Designing a nanobody against an Arc family DNA-binding protein

The target is an Arc family DNA-binding protein from Gluconobacter: MADEDRYTRITLRIPKELTALLKAAADDSSHSMNAEIVQRLEQSFHNDAFIEVNDDMAEVNLTLAMDMFEWKKEILDSVENDPAATEIEKAIASHEFDKAQRHMRSLFSAVRLSAPLKAELAKRKIR

The starting nanobody, numbered sequentially like the target, is: QVQLVESGGGLVQPGRSLRLSCAASGYTVSRFENAWYRQAPGKQRELVASIYGIGRTNYADSVKGRFTISRDNGKNTVYLQMNSLKPEDTAVYYCNVADGLYWGQGTQVTVSS

In silico complex, binder last:
């Protein structure tokens, strides 16, 4: 029986260089040209979903770290201006501020690094 | 000098509850971030819960919905209410302030049938 219900026929114009790459990849994978193209299209949509989830998580983590940094800064300022605050409390506040600042900076660097990777993967999706 | 004294640990059956207490001295609990960590034998110490600011809380995924961190500022004490305890919750539980700068001695929690 024919497979008519699983497939839609479309006609595409594909650059010759890309067709050669697809044919080589299909041969290397023991796929038909059609199977190779379908697999790559499926992978592309899977990668889109993965990129979107990672961007959301990175943005949430950075926002939380920025909120924490601002809170630790407010505490440090408060403790340093409080005549009743002990030297131990000043040390705790300073330590917490330093750690929050380093954490925020590390996440900010990771988001920057992820943004270039995100852009590269997005370019692949367009192509 | 900072002192953190944990209490309330013990041996309990699965599904039961325990409440851990951390009596703090040398600093004001409401002013700083306080946390509970735990360490099972052969494992690294892991964050369980933290409380900071006006009462914002954070929890490890493995304890969300079962554990509740709280504090009583009048008693300068931090609590961990542990419900629906499982054998995998077996560990030494540590109270902490300043993101690891000061630690208590720990209290053992054992969940076993």
């Amino acid at each position: 029986m024919a497979d008519e219900d699983r497939y839609t026929r479309i006609t595409l114009r594909i650059p010759k260089e890309l067709t050669a790459l697809l044919k080589a990849a299909a041969d290397d994978s023991s796929h038909s040209m059609n199977a190779e193209i379908v697999q790559r299209l499926e992978q592309s949509f899977h990668n889109d979903a993965f990129i979107e989830v990672n961007d959301d998580m990175a943005e949430v983590n950075l926002t939380l770290a920025m909120d924490m940094f601002e809170w630790k800064k407010e505490i440090l300022d408060s403790v340093e201006n409080d005549p009743a605050a002990t030297e131990i409390e000043k040390a705790i506040a300073s330590h917490e501020f330093d750690k929050a600042q380093r954490h925020m900076r590390s996440l900010f660097s990771a988001v920057r690094l992820s943004a270039p990777l995100k852009a590269e993967l997005a370019k692949r999706k367009i192509r | 000098q900072v002192q953190l004294v944990e209490s309330g640990g013990g041996l309990v059956q699965p599904g039961r509850s325990l409440r851990l207490s951390c009596a703090a001295s040398g600093y004001t609990v409401s002013r700083f971030e306080n946390a509970w960590y735990r360490q099972a034998p052969g494992k690294q110490r892991e964050l369980v819960a933290s409380i900071y600011g006006i009462g914002r809380t954070n929890y490890a995924d493995s304890v969300k919905g079962r554990f509740t961190i709280s504090r009583d500022n009048g008693k300068n004490t931090v609590y961990l209410q542990m419900n629906s305890l499982k054998p995998e919750d077996t560990a030494v539980y540590y109270c902490n302030v300043a993101d690891g700068l000061y630690w208590g001695q720990g209290t053992q929690v054992t969940v076993s049938s």

All structures and binding changes here are computed predictions, not laboratory measurements.

1. Is it true that the Y27G/F32R/E33G mutant binds more poorly than the starting design, our first template? Yes, weaker binding is predicted. The binder's Tyr27 rests on target Ile92, its Phe32 nestles among target Ile75, Glu89, Ile92, Ala93 and Glu96, and its Glu33 pairs with target Lys72. The mutant cannot be placed reliably, but losing both rings probably strips away nonpolar packing.

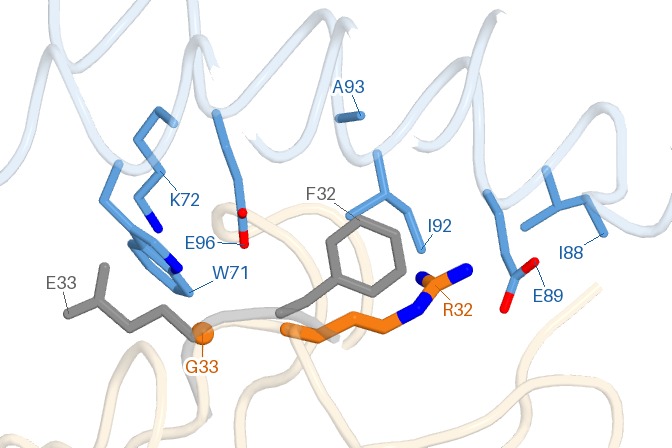
F32R and E33G overlaid on the template's pose, with old side chains gray, new ones orange and target residues, including Lys72 and Ile92, blue. Throughout, dashed lines are the polar contacts of just the one model drawn; some don't hold up in repeat predictions, and the text doesn't count them.

2. Is E33M/A98Y expected to keep, gain or lose binding? It is expected to lose binding. Methionine cannot form the salt bridge to target Lys72. The binder's Ala98 lies close enough for backbone hydrogen bonds to target His95 and Glu96, so tyrosine may crowd the helix, though no dependable pose confirms this.

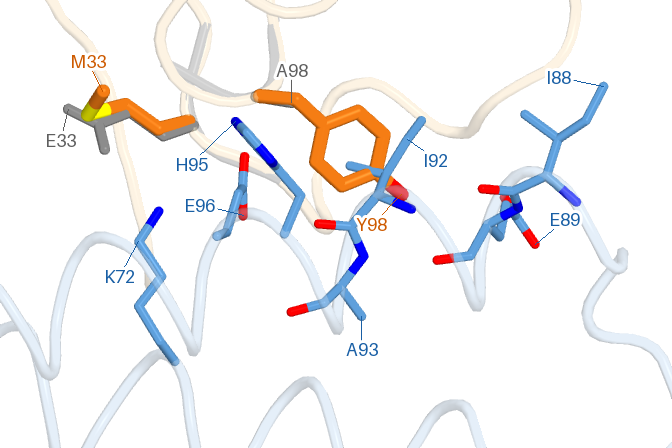
A98Y and E33M on the template's pose, near target Lys72, His95 and Glu96.

3. Any binding penalty from F32D/Y52H/D99Y? Yes, a predicted penalty, with the placement uncertain. Judging from the template, F32D brings negative charge toward target Glu89 and Glu96, Y52H shrinks a ring lying on target Met68 and Trp71, and D99Y removes a salt bridge to target Lys99. Any of these could contribute.

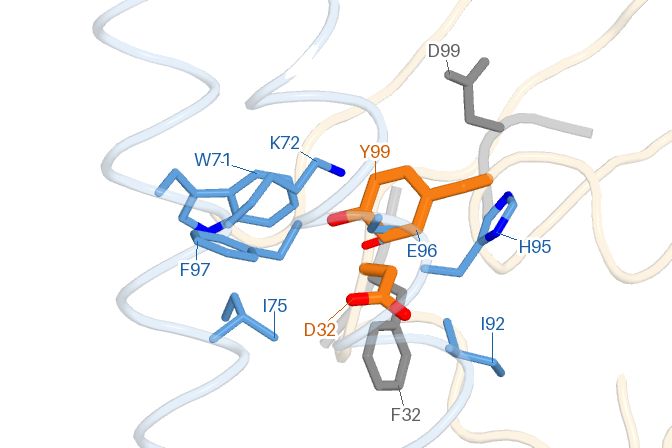
F32D and D99Y on the template's pose, near target Ile75, Ile92 and Glu96.

4. Does Y27N/L101V bind more poorly than the template? Yes, according to the prediction, which settles on no clear pose. The binder's Tyr27 and Leu101 lean on target Ile92 and His95 respectively, and shorter side chains may not reach them.

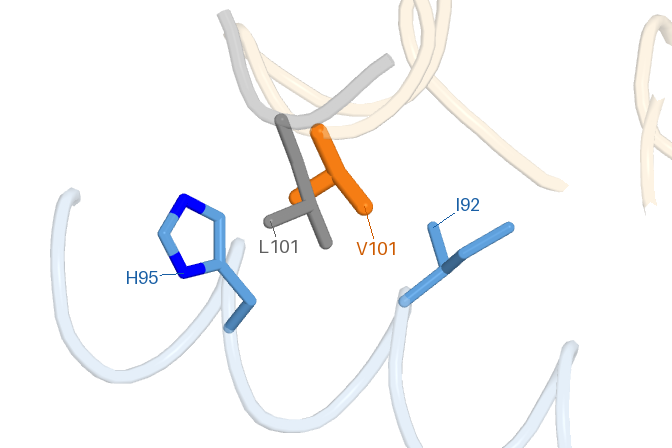
L101V on the template's pose, beside target Ile92 and His95.

5. Should R31H/Y52R/A98Y keep, gain or lose binding? A loss is predicted. The binder's Arg31 forms salt bridges with target Asp82 and Glu89, which a mostly neutral histidine would replace poorly. The mutant also puts charge near target Met68 and bulk at binder position 98, although its own contacts are unresolved.

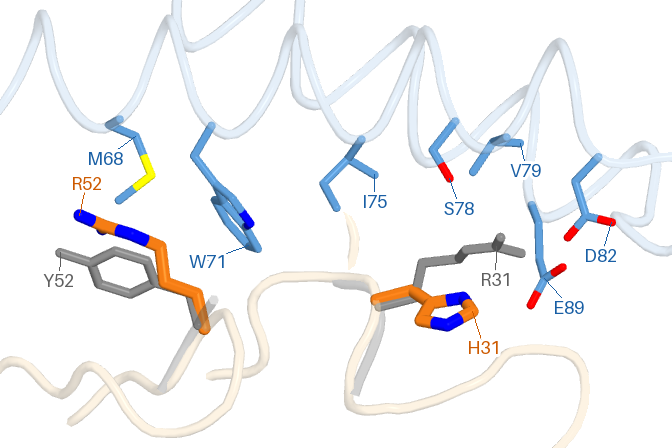
R31H and Y52R on the template's pose, near target Trp71, Asp82 and Glu89.

6. Is there a binding cost to R31L/Y52I/G53L? Yes, a cost is computed, and no trustworthy pose emerges. Nothing replaces the binder's positive charge beside target Asp82 and Glu89, while the loop facing target Trp71 trades a ring and a glycine for branched side chains. These effects cannot be separated.

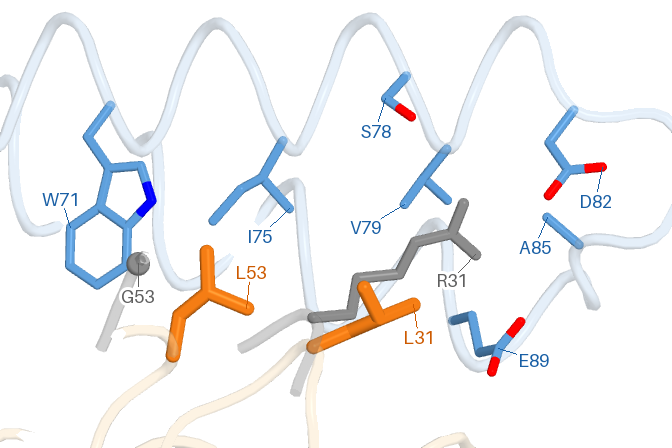
R31L and G53L with target Trp71, Val79, Asp82 and Glu89.

7. Is it true that E33V/A98N/L101E weakens binding? Yes, in the model. Valine cannot pair with target Lys72, and polar groups replace the binder's Ala98 and Leu101, which sit against target Ile92 and His95. Burying such groups may be costly, but the mutant's geometry is uncertain.

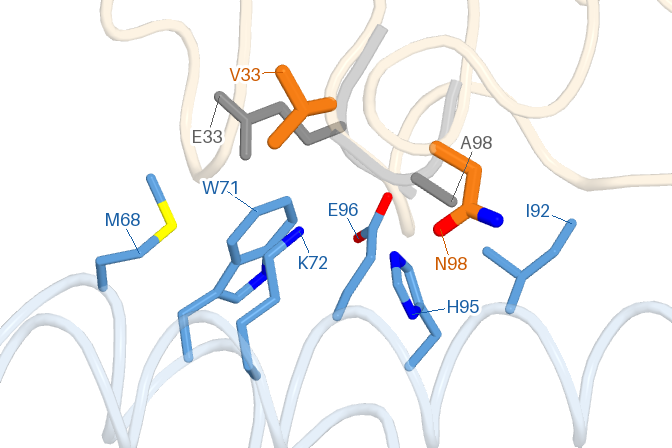
A98N and E33V with target Lys72, Ile92 and His95.

8. Will R31H/E33P keep, gain or lose binding? It is predicted to lose binding, so the starting design remains the template. With no firm pose, the cause is inferred: both substitutions remove salt-bridging side chains, and proline may disturb the backbone hydrogen bond to target Glu96.

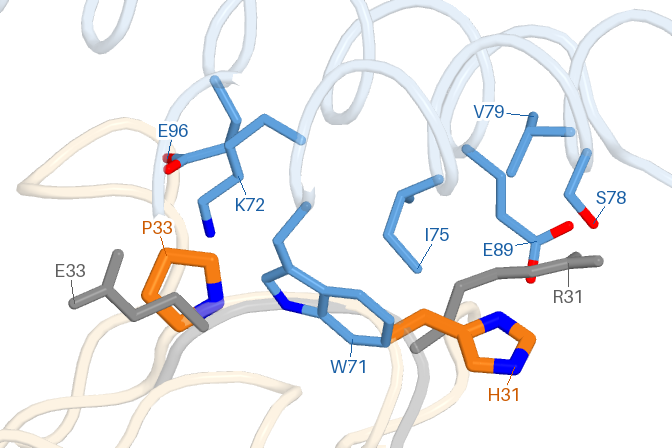
R31H and E33P with target Lys72, Glu89 and Glu96.

9. Any binding penalty from T28R/R31L/I54P? None; it brings a large predicted bonus and becomes the template. Where the binder's Thr28 hydrogen-bonds to target Glu89, Arg28 keeps the backbone bond and takes over the salt bridges to target Asp82 and Glu89 from binder Arg31. The new Leu31 only grazes the target, while Pro54 rests on target Trp71, where isoleucine has no lasting contact. Better-placed charge and added packing may outweigh binder Glu33 now lying near the like-charged target Glu96.

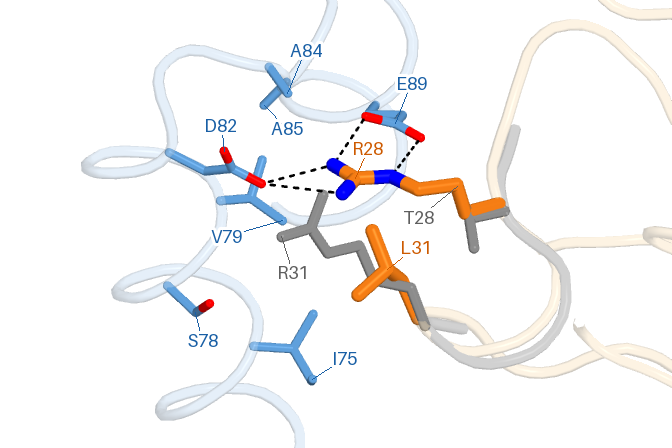
R31L and T28R with target Val79, Asp82 and Glu89.

10. Does R28V/S30Y bind more poorly than this template? Yes, far more poorly in the prediction, with no reliable placement. Valine removes the salt bridges to target Asp82 and Glu89, a plausible cause. Tyrosine may also fit badly where the binder's Ser30 just brushes target Trp71.

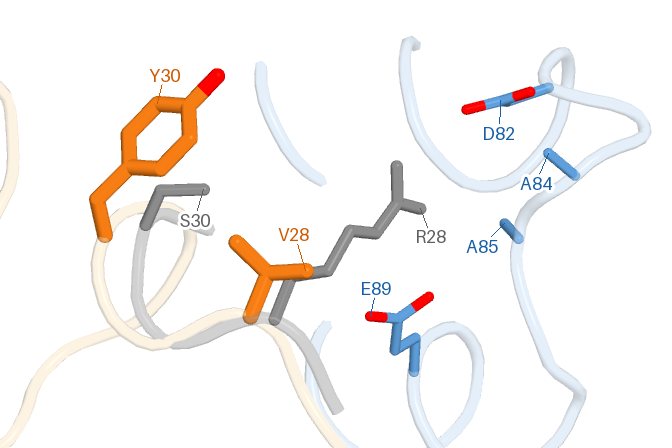
R28V and S30Y with target Asp82 and Glu89.

11. Is N34H/Y52L/G53S expected to keep, gain or lose binding? It is expected to gain, and becomes the template. The binder's Ser53 hydrogen-bonds to target Trp71, which glycine only skims, and its Leu52 leaves that ring but stays on target Met68. Binder Tyr27 gains packing on target Glu89, while binder Phe32 loses target Ile75. The new bond may explain the gain; neither residue at binder position 34 makes steady contact.

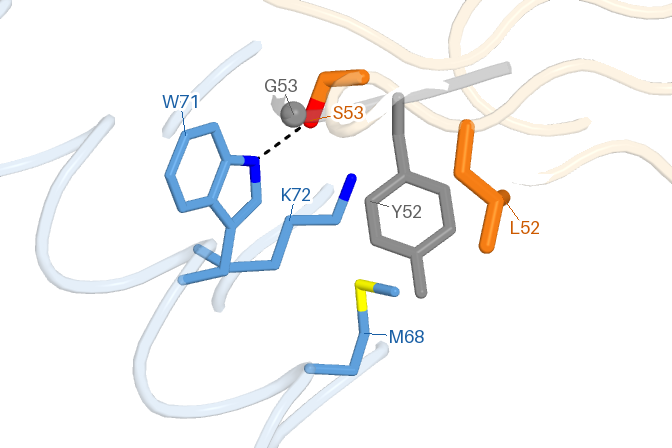
Y52L and G53S with target Met68 and Trp71.

12. Does L31H/S53G carry a binding penalty? Yes, one is predicted. The binder's His31 packs against target Ile75 more than leucine does, but glycine gives up the hydrogen bond to target Trp71. This supports a role for the serine hydroxyl without isolating it.

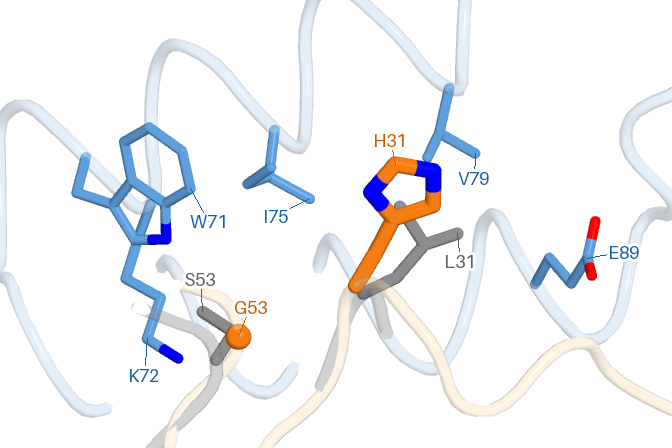
L31H and S53G with target Trp71 and Ile75.

13. Is Y27A/F32T/L52E a weaker binder than the template? Yes, it is modelled as much weaker. The binder's Ala27 hardly reaches target Glu89 and Ile92, and its Thr32 keeps only Ile92 of phenylalanine's partners. Binder Glu52 still meets target Met68, but packing is lost at binder Val2, Ala98 and Leu101. The rings probably help seat the wider interface.

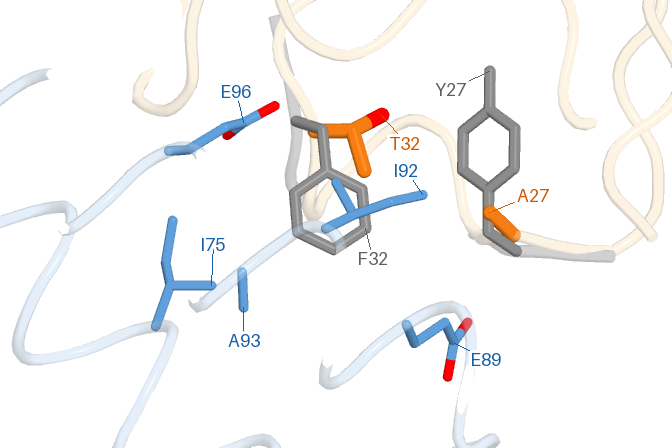
F32T and Y27A with target Glu89, Ile92 and Ala93.

14. Should R28H/F32N/A98Y keep, gain or lose binding? A large loss is predicted, and the pose is unresolved. The substitutions remove the arginine paired with target Asp82 and Glu89, replace the ring over target Ile92 with a small amide, and add bulk beside target Glu96. Each is plausibly harmful.

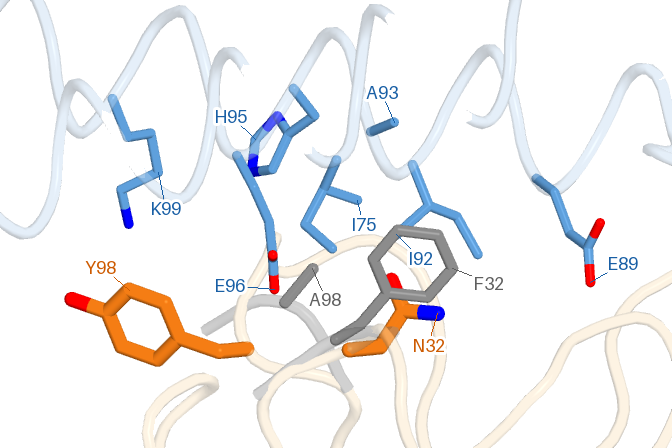
A98Y and F32N on the template's pose, near target Ile92, His95 and Glu96.

15. Any binding penalty from S53R/P54F? Yes, a heavy predicted one. The binder's Arg53 trades the hydrogen bond to target Trp71 for one to Ser78 and packing on Ile75, while binder Phe54 stays on Trp71. Binder Val2, Tyr27 and Phe32 lose contact with target Ile88, Glu89 and Glu96 respectively, suggesting that bulk here unseats the rest.

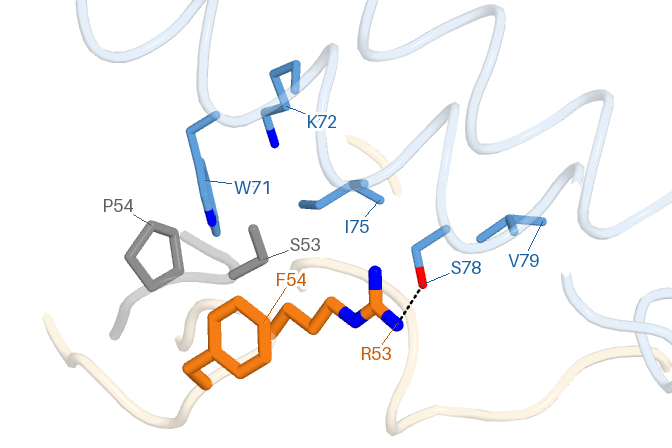
S53R and P54F with target Trp71, Ile75 and Ser78.

16. Is it true that G26L/R56M binds more poorly than the template? No, it is predicted to bind more strongly and is carried forward. Where glycine makes only glancing contact, the binder's Leu26 lies against target Ile88 and forms a backbone hydrogen bond to target Thr86. This seems the likelier source of the gain, since neither residue at binder position 56 steadily touches the target. Meanwhile, binder Leu52 leaves target Met68.

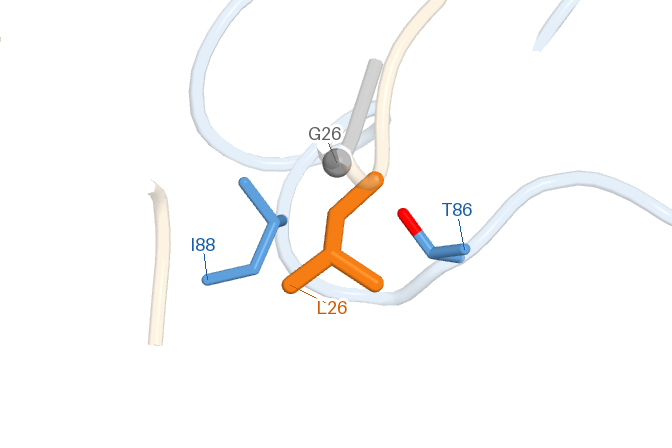
G26L with target Thr86 and Ile88.

17. Will F32L/S53R/Y102H keep, gain or lose binding? A large loss is computed, and the pose shifts. The binder's Leu32 keeps target Ile92 and Glu96 but loses Glu89 and Ala93, and its His102 lacks tyrosine's contact with Ile92. Binder Arg53 lies on target Trp71 and bonds instead to the backbone of target Asp67. New packing by binder Arg28 and Leu31 apparently cannot offset these changes and further losses at binder Leu26 and Tyr27.

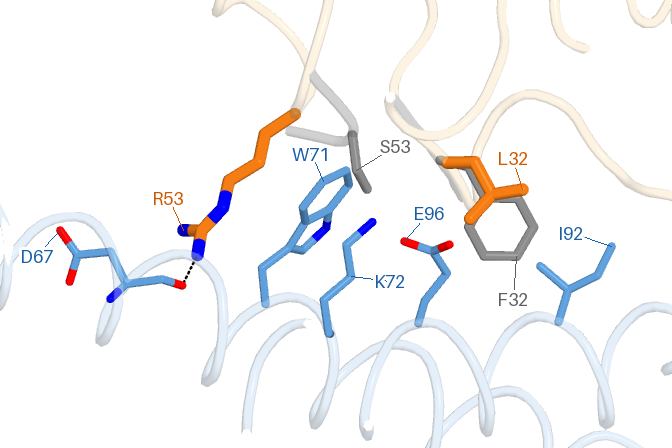
F32L and S53R, with the template laid onto the new pose, near target Asp67, Trp71 and Ile92.

The best design is mutant 16, which combines G26L/T28R/R31L/N34H/Y52L/G53S/I54P/R56M. It is predicted to bind far better than the start, with moderate confidence in its interface: QVQLVESGGGLVQPGRSLRLSCAASLYRVSLFEHAWYRQAPGKQRELVASILSPGMTNYADSVKGRFTISRDNGKNTVYLQMNSLKPEDTAVYYCNVADGLYWGQGTQVTVSS

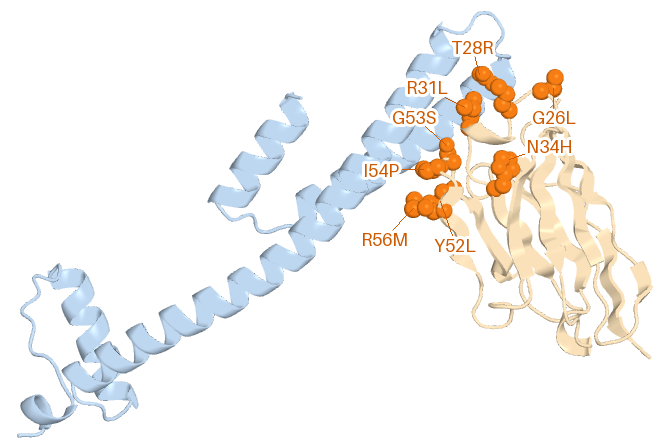
The final complex, with the target pale blue, the binder pale orange and side chains that differ from the start as orange spheres.

The predictions favor a binder that covers the target helix from Ile88 to Lys99 with nonpolar side chains: leucine at binder position 26, aromatic rings at 27, 32 and 102, a small alanine at 98 and leucine at 101. At the edges, they favor binder Arg28 facing target Asp82 and Glu89, and binder Asp99 facing target Lys99. Target Trp71 appears best served by compact partners, the binder's hydrogen-bonding Ser53 and nonpolar Pro54.

They disfavor shrinking the rings around target Ile92, leaving the acidic pair without an arginine, and placing arginine at binder position 53 or tyrosine at 98. Because every mutant combines substitutions, each preference for a single position remains an inference.